Biochemist: The target is a DUF86 domain-containing protein from the Terrabacteria group.

Target sequence: MRRDELYLVDMIEAAAAATTFVQDVDEAAFLASDLIQSAVLQKLLVIGEAAGRVSPEIRDRWPDVPWRSVTGFRNIAVHAYFEVDWSIVWRIATTALRELQEQLATLLKAEFPLVASQLDQPH

Starting minibinder: MSEEEEDKLLVKEFREMADQVAEDLYDFLDGLKKFGFSEEERERYKKLVFDSLYRAWDELQEYRKKRREAQ

Backbone model:
């Protein structure tokens, strides 16, 4: 199996999971919960790392996907000296990740249709 | 490697890390702009990251000072 489709699936699944973690969670509850914060952050780091590994050819064909932004966030967040802005994380999780997931699903269907059909199947 | 050479390497590595952080920060902020984050939100995060860089620089300077005093 080609590596790009694995990285894309990782991004899609991580975006979906983070969206689920904040479902029915308002900002005040998110800011008060170390557990939910840590869970969402971990998924954002997965997204950023996977995005950095997607081939340049795919990234160039899909420039509206924010490859550099998600990679940039991950690279900043892994340094020990930097604090996370949890209000921004909450807004990313409640607004931006849904759009990202849609963009990646469209990309996966166009570039890897057999993989995309498998991702939609029940367990 | 001498202690002077090690000291110069510490500063060089910090500078290279700070430069990379700045590039990643601007890439992230550009993405936030696409998703409708306000200039105020982006500037607040930018300040948070640069304040963290300045704090890390101060900590490195304190480490270097203590290291020289122990010689």
């Amino acid at each position: 199996m080609r590596r790009d489709e694995l990285y894309l699936v990782d991004m899609i699944e991580a975006a979906a999971a983070a969206t689920t973690f904040v479902q029915d969670v308002d900002e005040a509850a998110f800011l008060a919960s170390d557990l939910i914060q840590s869970a969402v952050l971990q998924k954002l780091l997965v997204i950023g790392e996977a995005a950095g590994r997607v081939s340049p050819e795919i990234r160039d064909r899909w420039p509206d996907v924010p490859w550099r932004s998600v990679t940039g966030f991950r690279n900043i967040a892994v340094h020990a000296y930097f604090e996370v802005d949890w209000s921004i994380v909450w807004r990313i999780a409640t607004t931006a990740l849904r759009e990202l997931q849609e963009q990646l699903a469209t990309l996966l269907k166009a570039e890897f249709p057999l993989v995309a059909s498998q991702l939609d199947q029940p367990h | 490697m001498s202690e002077e050479e090690e000291d110069k390497l510490l500063v060089k590595e910090f500078r290279e890390m700070a430069d990379q952080v700045a590039e990643d920060l601007y890439d992230f902020l550009d993405g936030l702009k696409k998703f409708g984050f306000s200039e105020e939100e982006r500037e607040r995060y930018k300040k948070l990251v640069f304040d963290s860089l300045y704090r890390a620089w101060d900590e490195l300077q304190e480490y270097r000072k203590k290291r020289r005093e122990a010689q």

All structures and outcomes here are computed predictions, not measurements.

Does alanine in place of the binder's Tyr45 help or hurt?

Structural biologist: It hurts predicted binding badly. Tyr45, in helix 2, rests against the target's Asp85 and Ile88. With alanine, no reliable binding arrangement emerges, suggesting that the starting design depends on that ring.

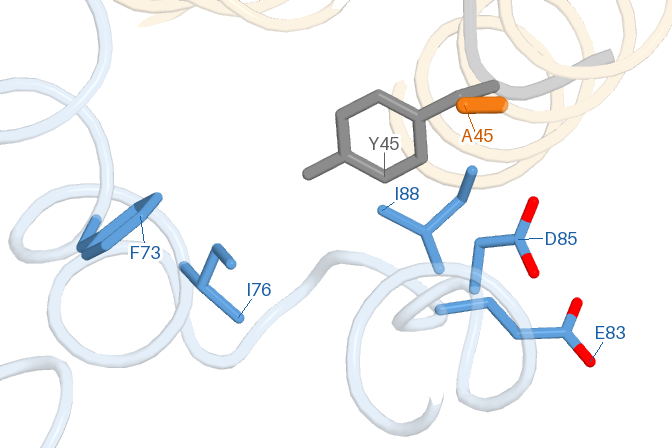
Alanine (orange) in place of binder Tyr45 (gray), with target residues including Asp85 and Ile88 in blue. Each close-up shows one of several predicted models, with close polar atoms joined by dashes; the text follows the consensus of the predictions, so the two can differ.

Biochemist: With tyrosine in place of Phe35, would the binder lose grip?

Structural biologist: Yes, its predicted grip loosens sharply, leaving its placement uncertain. Phe35, in helix 1, meets the target's Pro66, Ala96 and Glu99, where an added hydroxyl may be costly to bury.

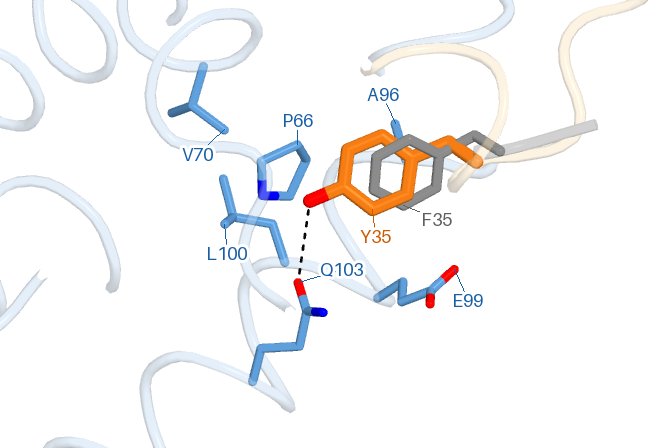
Tyrosine in place of binder Phe35, with target Pro66, Ala96 and Glu99.

Biochemist: What's the verdict on glutamate in place of the binder's Asp27?

Structural biologist: Unfavorable: weaker predicted binding. Either acid at this helix 1 position lies against the target's Arg68 and forms a salt bridge with it, so the contacts don't explain the loss.

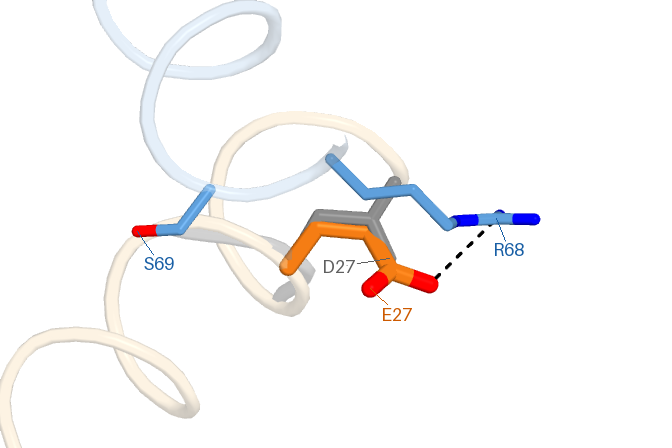
Glutamate in place of binder Asp27, with target Arg68 and Ser69.

Biochemist: Does methionine in place of the binder's Phe37 raise, lower or preserve binding?

Structural biologist: It lowers predicted binding greatly. From the loop between the helices, Phe37 covers the target's Ile88, Arg91 and Ile92. The candidate has no dependable fit, perhaps because a flexible chain replaces a flat ring poorly.

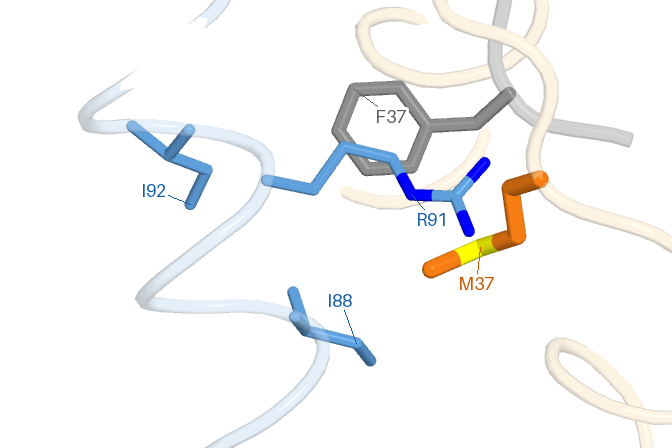
Methionine in place of binder Phe37, with target Ile88, Arg91 and Ile92.

Biochemist: Rate this binder candidate: proline in place of Asp24, asparagine of Asp27, arginine of Glu41 and threonine of Tyr45.

Structural biologist: Very harmful, most likely, as no convincing complex is predicted. In the baseline, still the starting design, Asp24 touches the target's Gly72, Asn75 and Ile76, while binder Asp27 and Glu41 pair with target Arg68 and Arg91. Proline in a helix, lost salt bridges or the missing ring could each contribute.

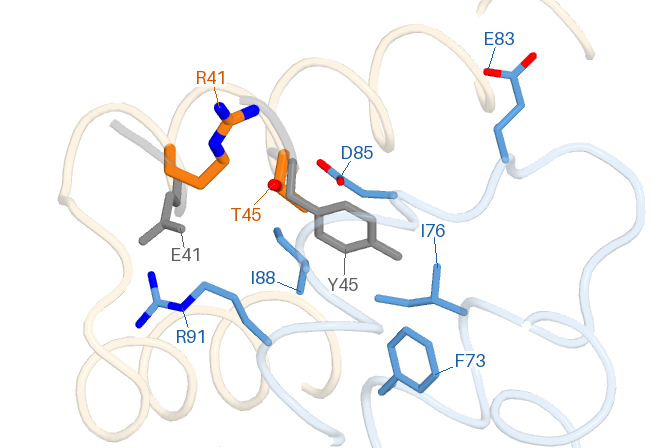
Threonine and arginine in place of binder Tyr45 and Glu41, overlaid on the baseline pose, with target Asp85, Ile88 and Arg91.

Biochemist: Is phenylalanine in place of the binder's Leu48 a neutral change?

Structural biologist: No, it's predicted to be beneficial, and becomes the baseline. In helix 2, the ring keeps leucine's contacts with the target's Glu83 and Asp85 and adds Val84, so broader packing may be the reason. Elsewhere, binder Val21 gains target His79, while binder Leu32 and Val49 draw away from target Ile92 and Phe82, respectively.

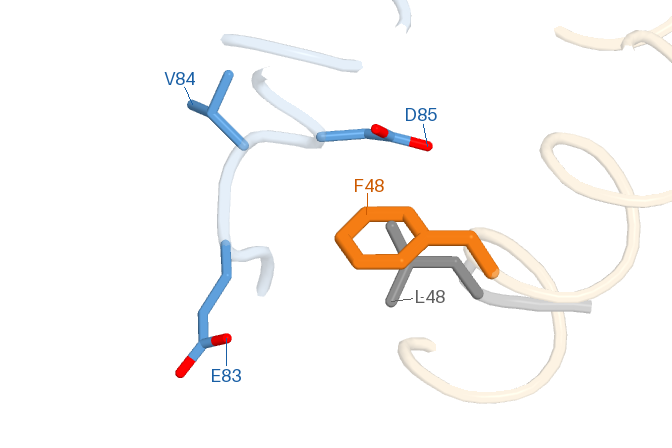
Phenylalanine in place of binder Leu48, with target Glu83, Val84 and Asp85.

Biochemist: Does leucine in place of the binder's Val49 help or hurt?

Structural biologist: It hurts, in the prediction. Valine, in helix 2, only grazes the target's Ile76 and Phe82, whereas leucine sits against both. Binder Lys34 gains a hydrogen bond to the backbone of target Asp64, but binder Met17 loses target His79. The extra bulk may disturb the wider fit.

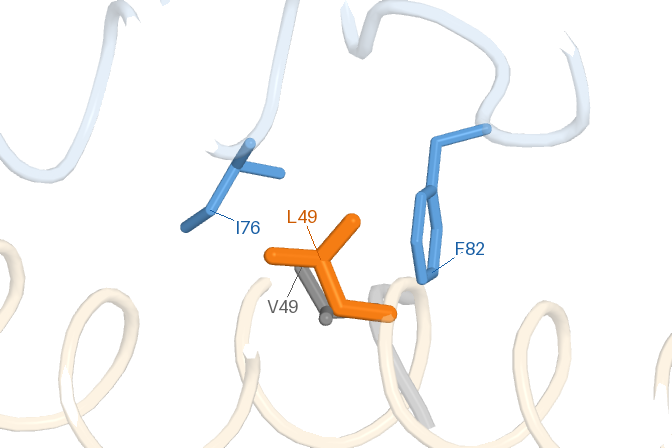
Leucine in place of binder Val49, with target Ile76 and Phe82.

Biochemist: Would the binder lose grip with asparagine in place of Leu32?

Structural biologist: Yes, its modelled grip loosens drastically, with no clear docking position. Leu32, in helix 1, touches the target's Ile88, and a polar amide probably suits that oily neighbor poorly.

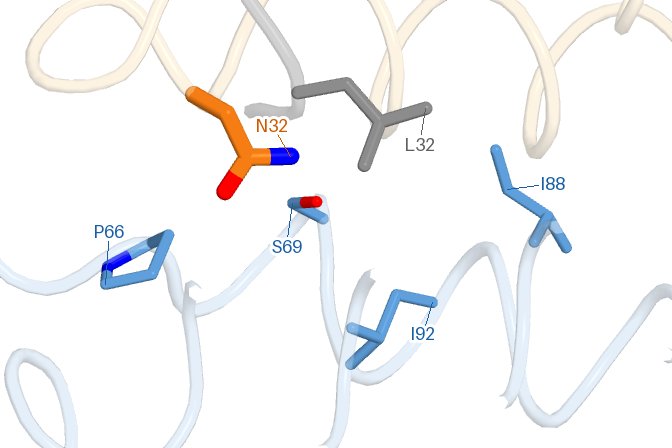
Asparagine in place of binder Leu32, overlaid on the baseline pose, with target Ile88 and Ile92.

Biochemist: What's the verdict on a binder with glutamate in place of Phe37, aspartate of Glu41, histidine of Phe48 and tyrosine of Ser52?

Structural biologist: Unfavorable: much weaker predicted binding, without a trustworthy complex. The candidate gives up both phenylalanines, shortens the acid that pairs with target Arg91, and enlarges the serine that touches target Phe82. Their effects can't be separated.

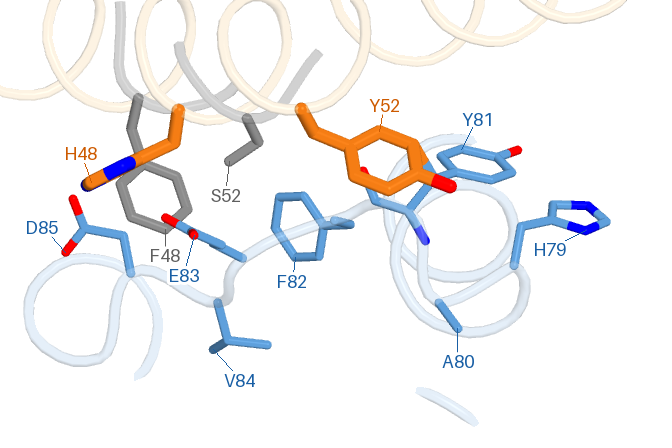
Histidine and tyrosine in place of binder Phe48 and Ser52, with target Phe82, Glu83, Val84 and Asp85.

Biochemist: Does tryptophan in place of the binder's Arg44 raise, lower or preserve binding?

Structural biologist: It lowers computed binding steeply. Arg44, in helix 2, forms a salt bridge with the target's Asp85, which tryptophan hardly reaches. The binder shifts: its Asp27 and Phe28 gain contacts around target Ser69, while its Met17 and Val21 leave target His79. That charge pair may help hold the alignment.

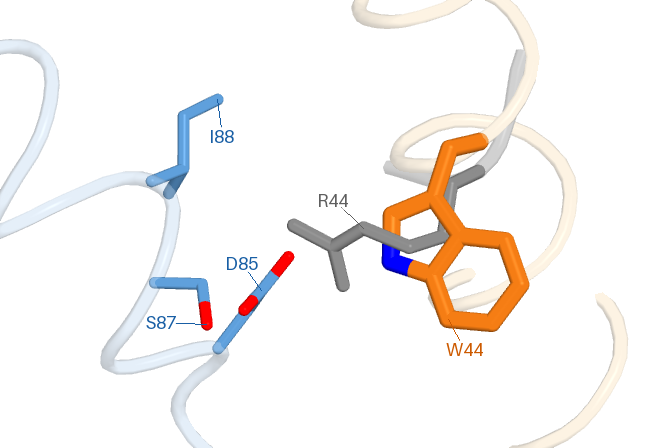
Tryptophan in place of binder Arg44, with target Asp85, Ser87 and Ile88.

Biochemist: How do you rate a binder with tyrosine in place of Met17, serine of Phe28, arginine of Phe48 and methionine of Ser52?

Structural biologist: I expect it to be very harmful, since it finds no settled position. In the baseline's helix 1, Met17 touches target His79 and Tyr81, and binder Phe28 lies against target Phe73 and Ile92. Lost hydrophobic packing is a plausible cause, but no single substitution can be blamed.

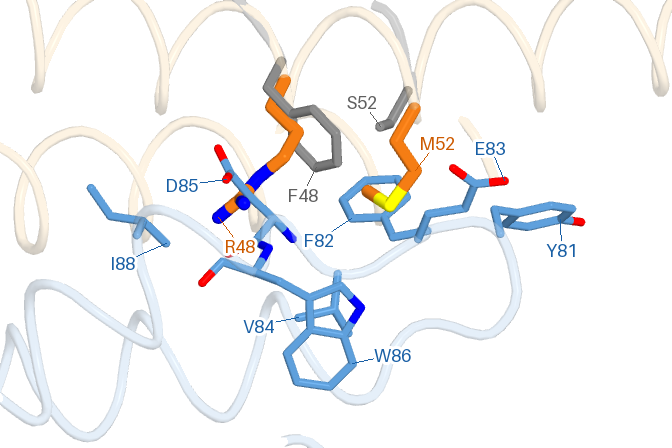
Arginine and methionine in place of binder Phe48 and Ser52, overlaid on the baseline pose, with target Phe82, Glu83 and Val84.

Biochemist: Is isoleucine in place of the binder's Phe35 neutral?

Structural biologist: No, it's predicted to be detrimental. Isoleucine keeps the target's Ala96 but misses Pro66 and Glu99, so hydrophobicity without the ring's reach seems insufficient. Binder Asp24 gains a hydrogen bond to target Asn75, but the binder's Phe28, Leu32 and Phe37 all shed contacts.

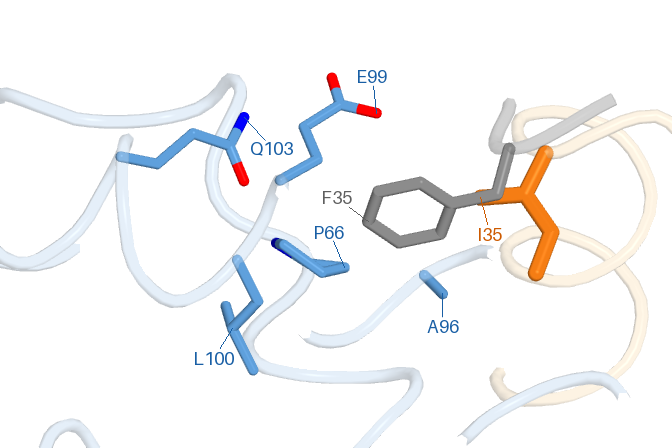
Isoleucine in place of binder Phe35, with target Pro66, Ala96 and Glu99.

Biochemist: Does it help or hurt to give the binder tyrosine in place of Phe28, methionine of Leu32, arginine of Phe35 and histidine of Phe48?

Structural biologist: It hurts predicted binding severely, and no credible arrangement remains. The original residues supply nonpolar packing against target residues including Phe73, Ile88, Ala96 and Val84. Added polarity may spoil that, though the individual effects are unresolved.

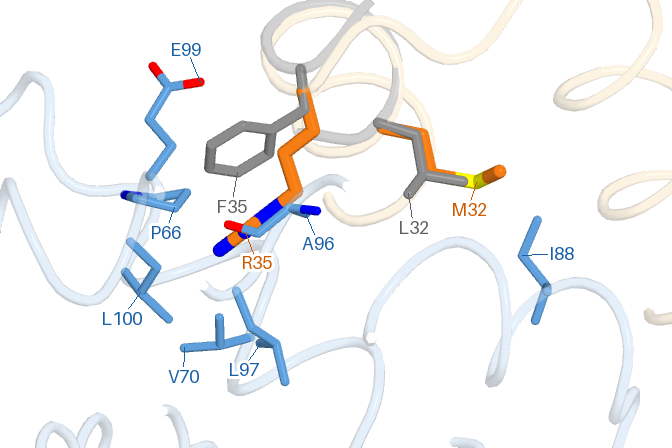
Arginine and methionine in place of binder Phe35 and Leu32, overlaid on the baseline pose, with target Pro66, Ile88 and Ala96.

Biochemist: Would the present baseline lose grip with alanine in place of its Tyr45?

Structural biologist: No, its predicted grip tightens, and this becomes the baseline. Tyrosine rests on the target's Asp85 and Ile88, while alanine merely brushes Ile88. The binder's Asp24, Phe28 and Leu32 gain contacts with target Asn75, Ile76 and Ile92, respectively, though some packing on target Tyr81, Phe82 and Ile88 goes.

The same substitution is very damaging in the starting design, which differs only at binder position 48. Perhaps Phe48 supplies enough anchoring that removing the neighboring ring lets the binder settle better.

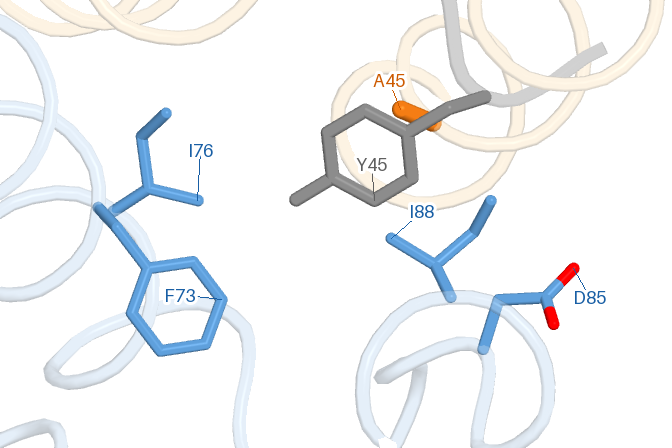
Alanine in place of binder Tyr45, with target Phe73, Ile76, Asp85 and Ile88.

Biochemist: What's the verdict on a binder with tyrosine in place of Arg15, threonine of Val21, tyrosine of Asp27 and glycine of Ala56?

Structural biologist: Favorable: stronger predicted binding, so all four enter the baseline. Thr21, in helix 1, packs against and hydrogen-bonds to the target's His79, which valine only skims. Binder Tyr27 still lies against target Arg68 and gains a backbone hydrogen bond with target Ser69. The salt bridge to Arg68 passes to the binder's Glu23 and Asp24, while its Leu25, Phe28 and Phe48 lose some contact. Binder positions 15 and 56 make no lasting target contact before or after. The new polar pairings may explain the gain, but no substitution earns the credit alone.

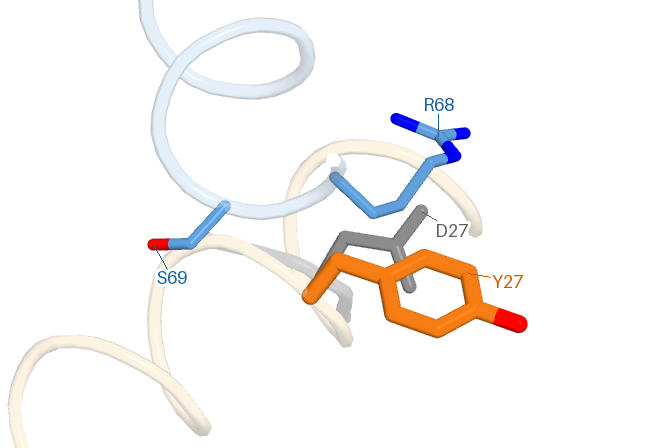
Tyrosine in place of binder Asp27, with target Arg68 and Ser69.

Biochemist: Is binding raised, lowered or preserved with glutamine in place of the binder's Glu23, tyrosine of Leu32, valine of Phe35 and aspartate of Gly36?

Structural biologist: Greatly lowered, by prediction, with no well-defined complex. The candidate removes a charge facing target Arg68, enlarges the residue on target Ile92, shrinks the one on target Ala96, and replaces a loop glycine at the edge of target Arg91. Any of these might matter.

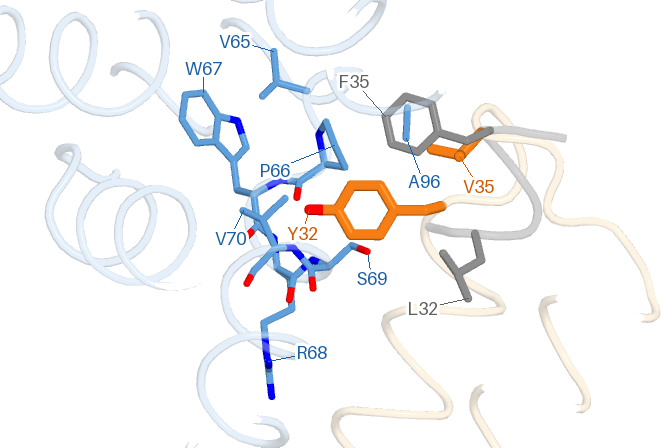
Valine and tyrosine in place of binder Phe35 and Leu32, overlaid on the baseline pose, with target Pro66, Ser69 and Ala96.

Biochemist: Rate phenylalanine in place of the binder's Glu23.

Structural biologist: Very harmful, most likely, judging by the prediction. Glu23, in helix 1, forms a salt bridge with the target's Arg68. An uncharged ring cannot, which may be why this candidate can't be placed reliably.

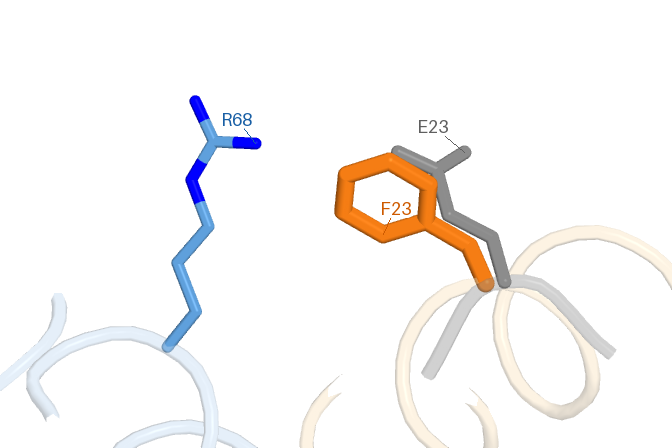
Phenylalanine in place of binder Glu23, with target Arg68.

Biochemist: Which design comes out best overall?

Structural biologist: The binder carrying Tyr15, Thr21, Tyr27, Ala45, Phe48 and Gly56. It is predicted to bind far better than the start, with a confidently modelled interface.

Its sequence: MSEEEEDKLLVKEFYEMADQTAEDLYYFLDGLKKFGFSEEERERAKKFVFDSLYRGWDELQEYRKKRREAQ

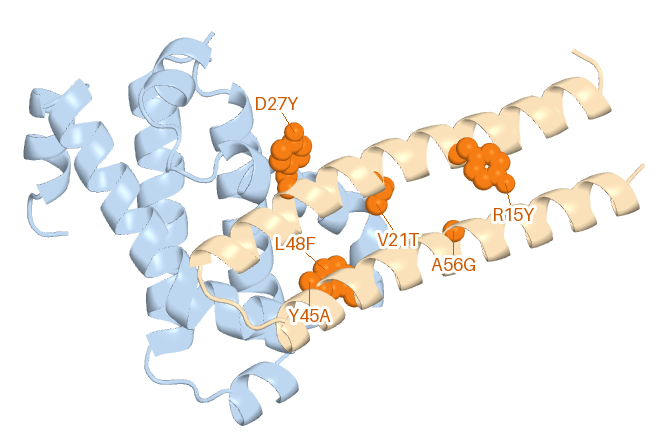
The final complex, with the target pale blue, the binder pale orange and side chains that differ from the start as orange spheres.

Biochemist: So what does this target want from a binder?

Structural biologist: The predictions favor hydrophobic packing flanked by charge pairs. The binder's Phe28, Leu32 and Phe37 gather around target Ile92, its Phe35 spans target Pro66, Ala96 and Glu99, and its Phe48 covers target Glu83 through Asp85. They also favor acids at binder positions 23 and 24 for target Arg68, an acid at 41 for target Arg91, and arginine at 44 for target Asp85. In the best design, binder Thr21 hydrogen-bonds to target His79 and binder Arg55 pairs with target Glu83, though neither is tested alone.

In the binder, they argue against making Leu32 polar, replacing the rings of Phe35 or Phe37, enlarging Val49 to leucine, or trading Glu23 or Arg44 for aromatics. Position 45 depends on its neighbor: alanine is favored alongside Phe48 and strongly disfavored alongside Leu48.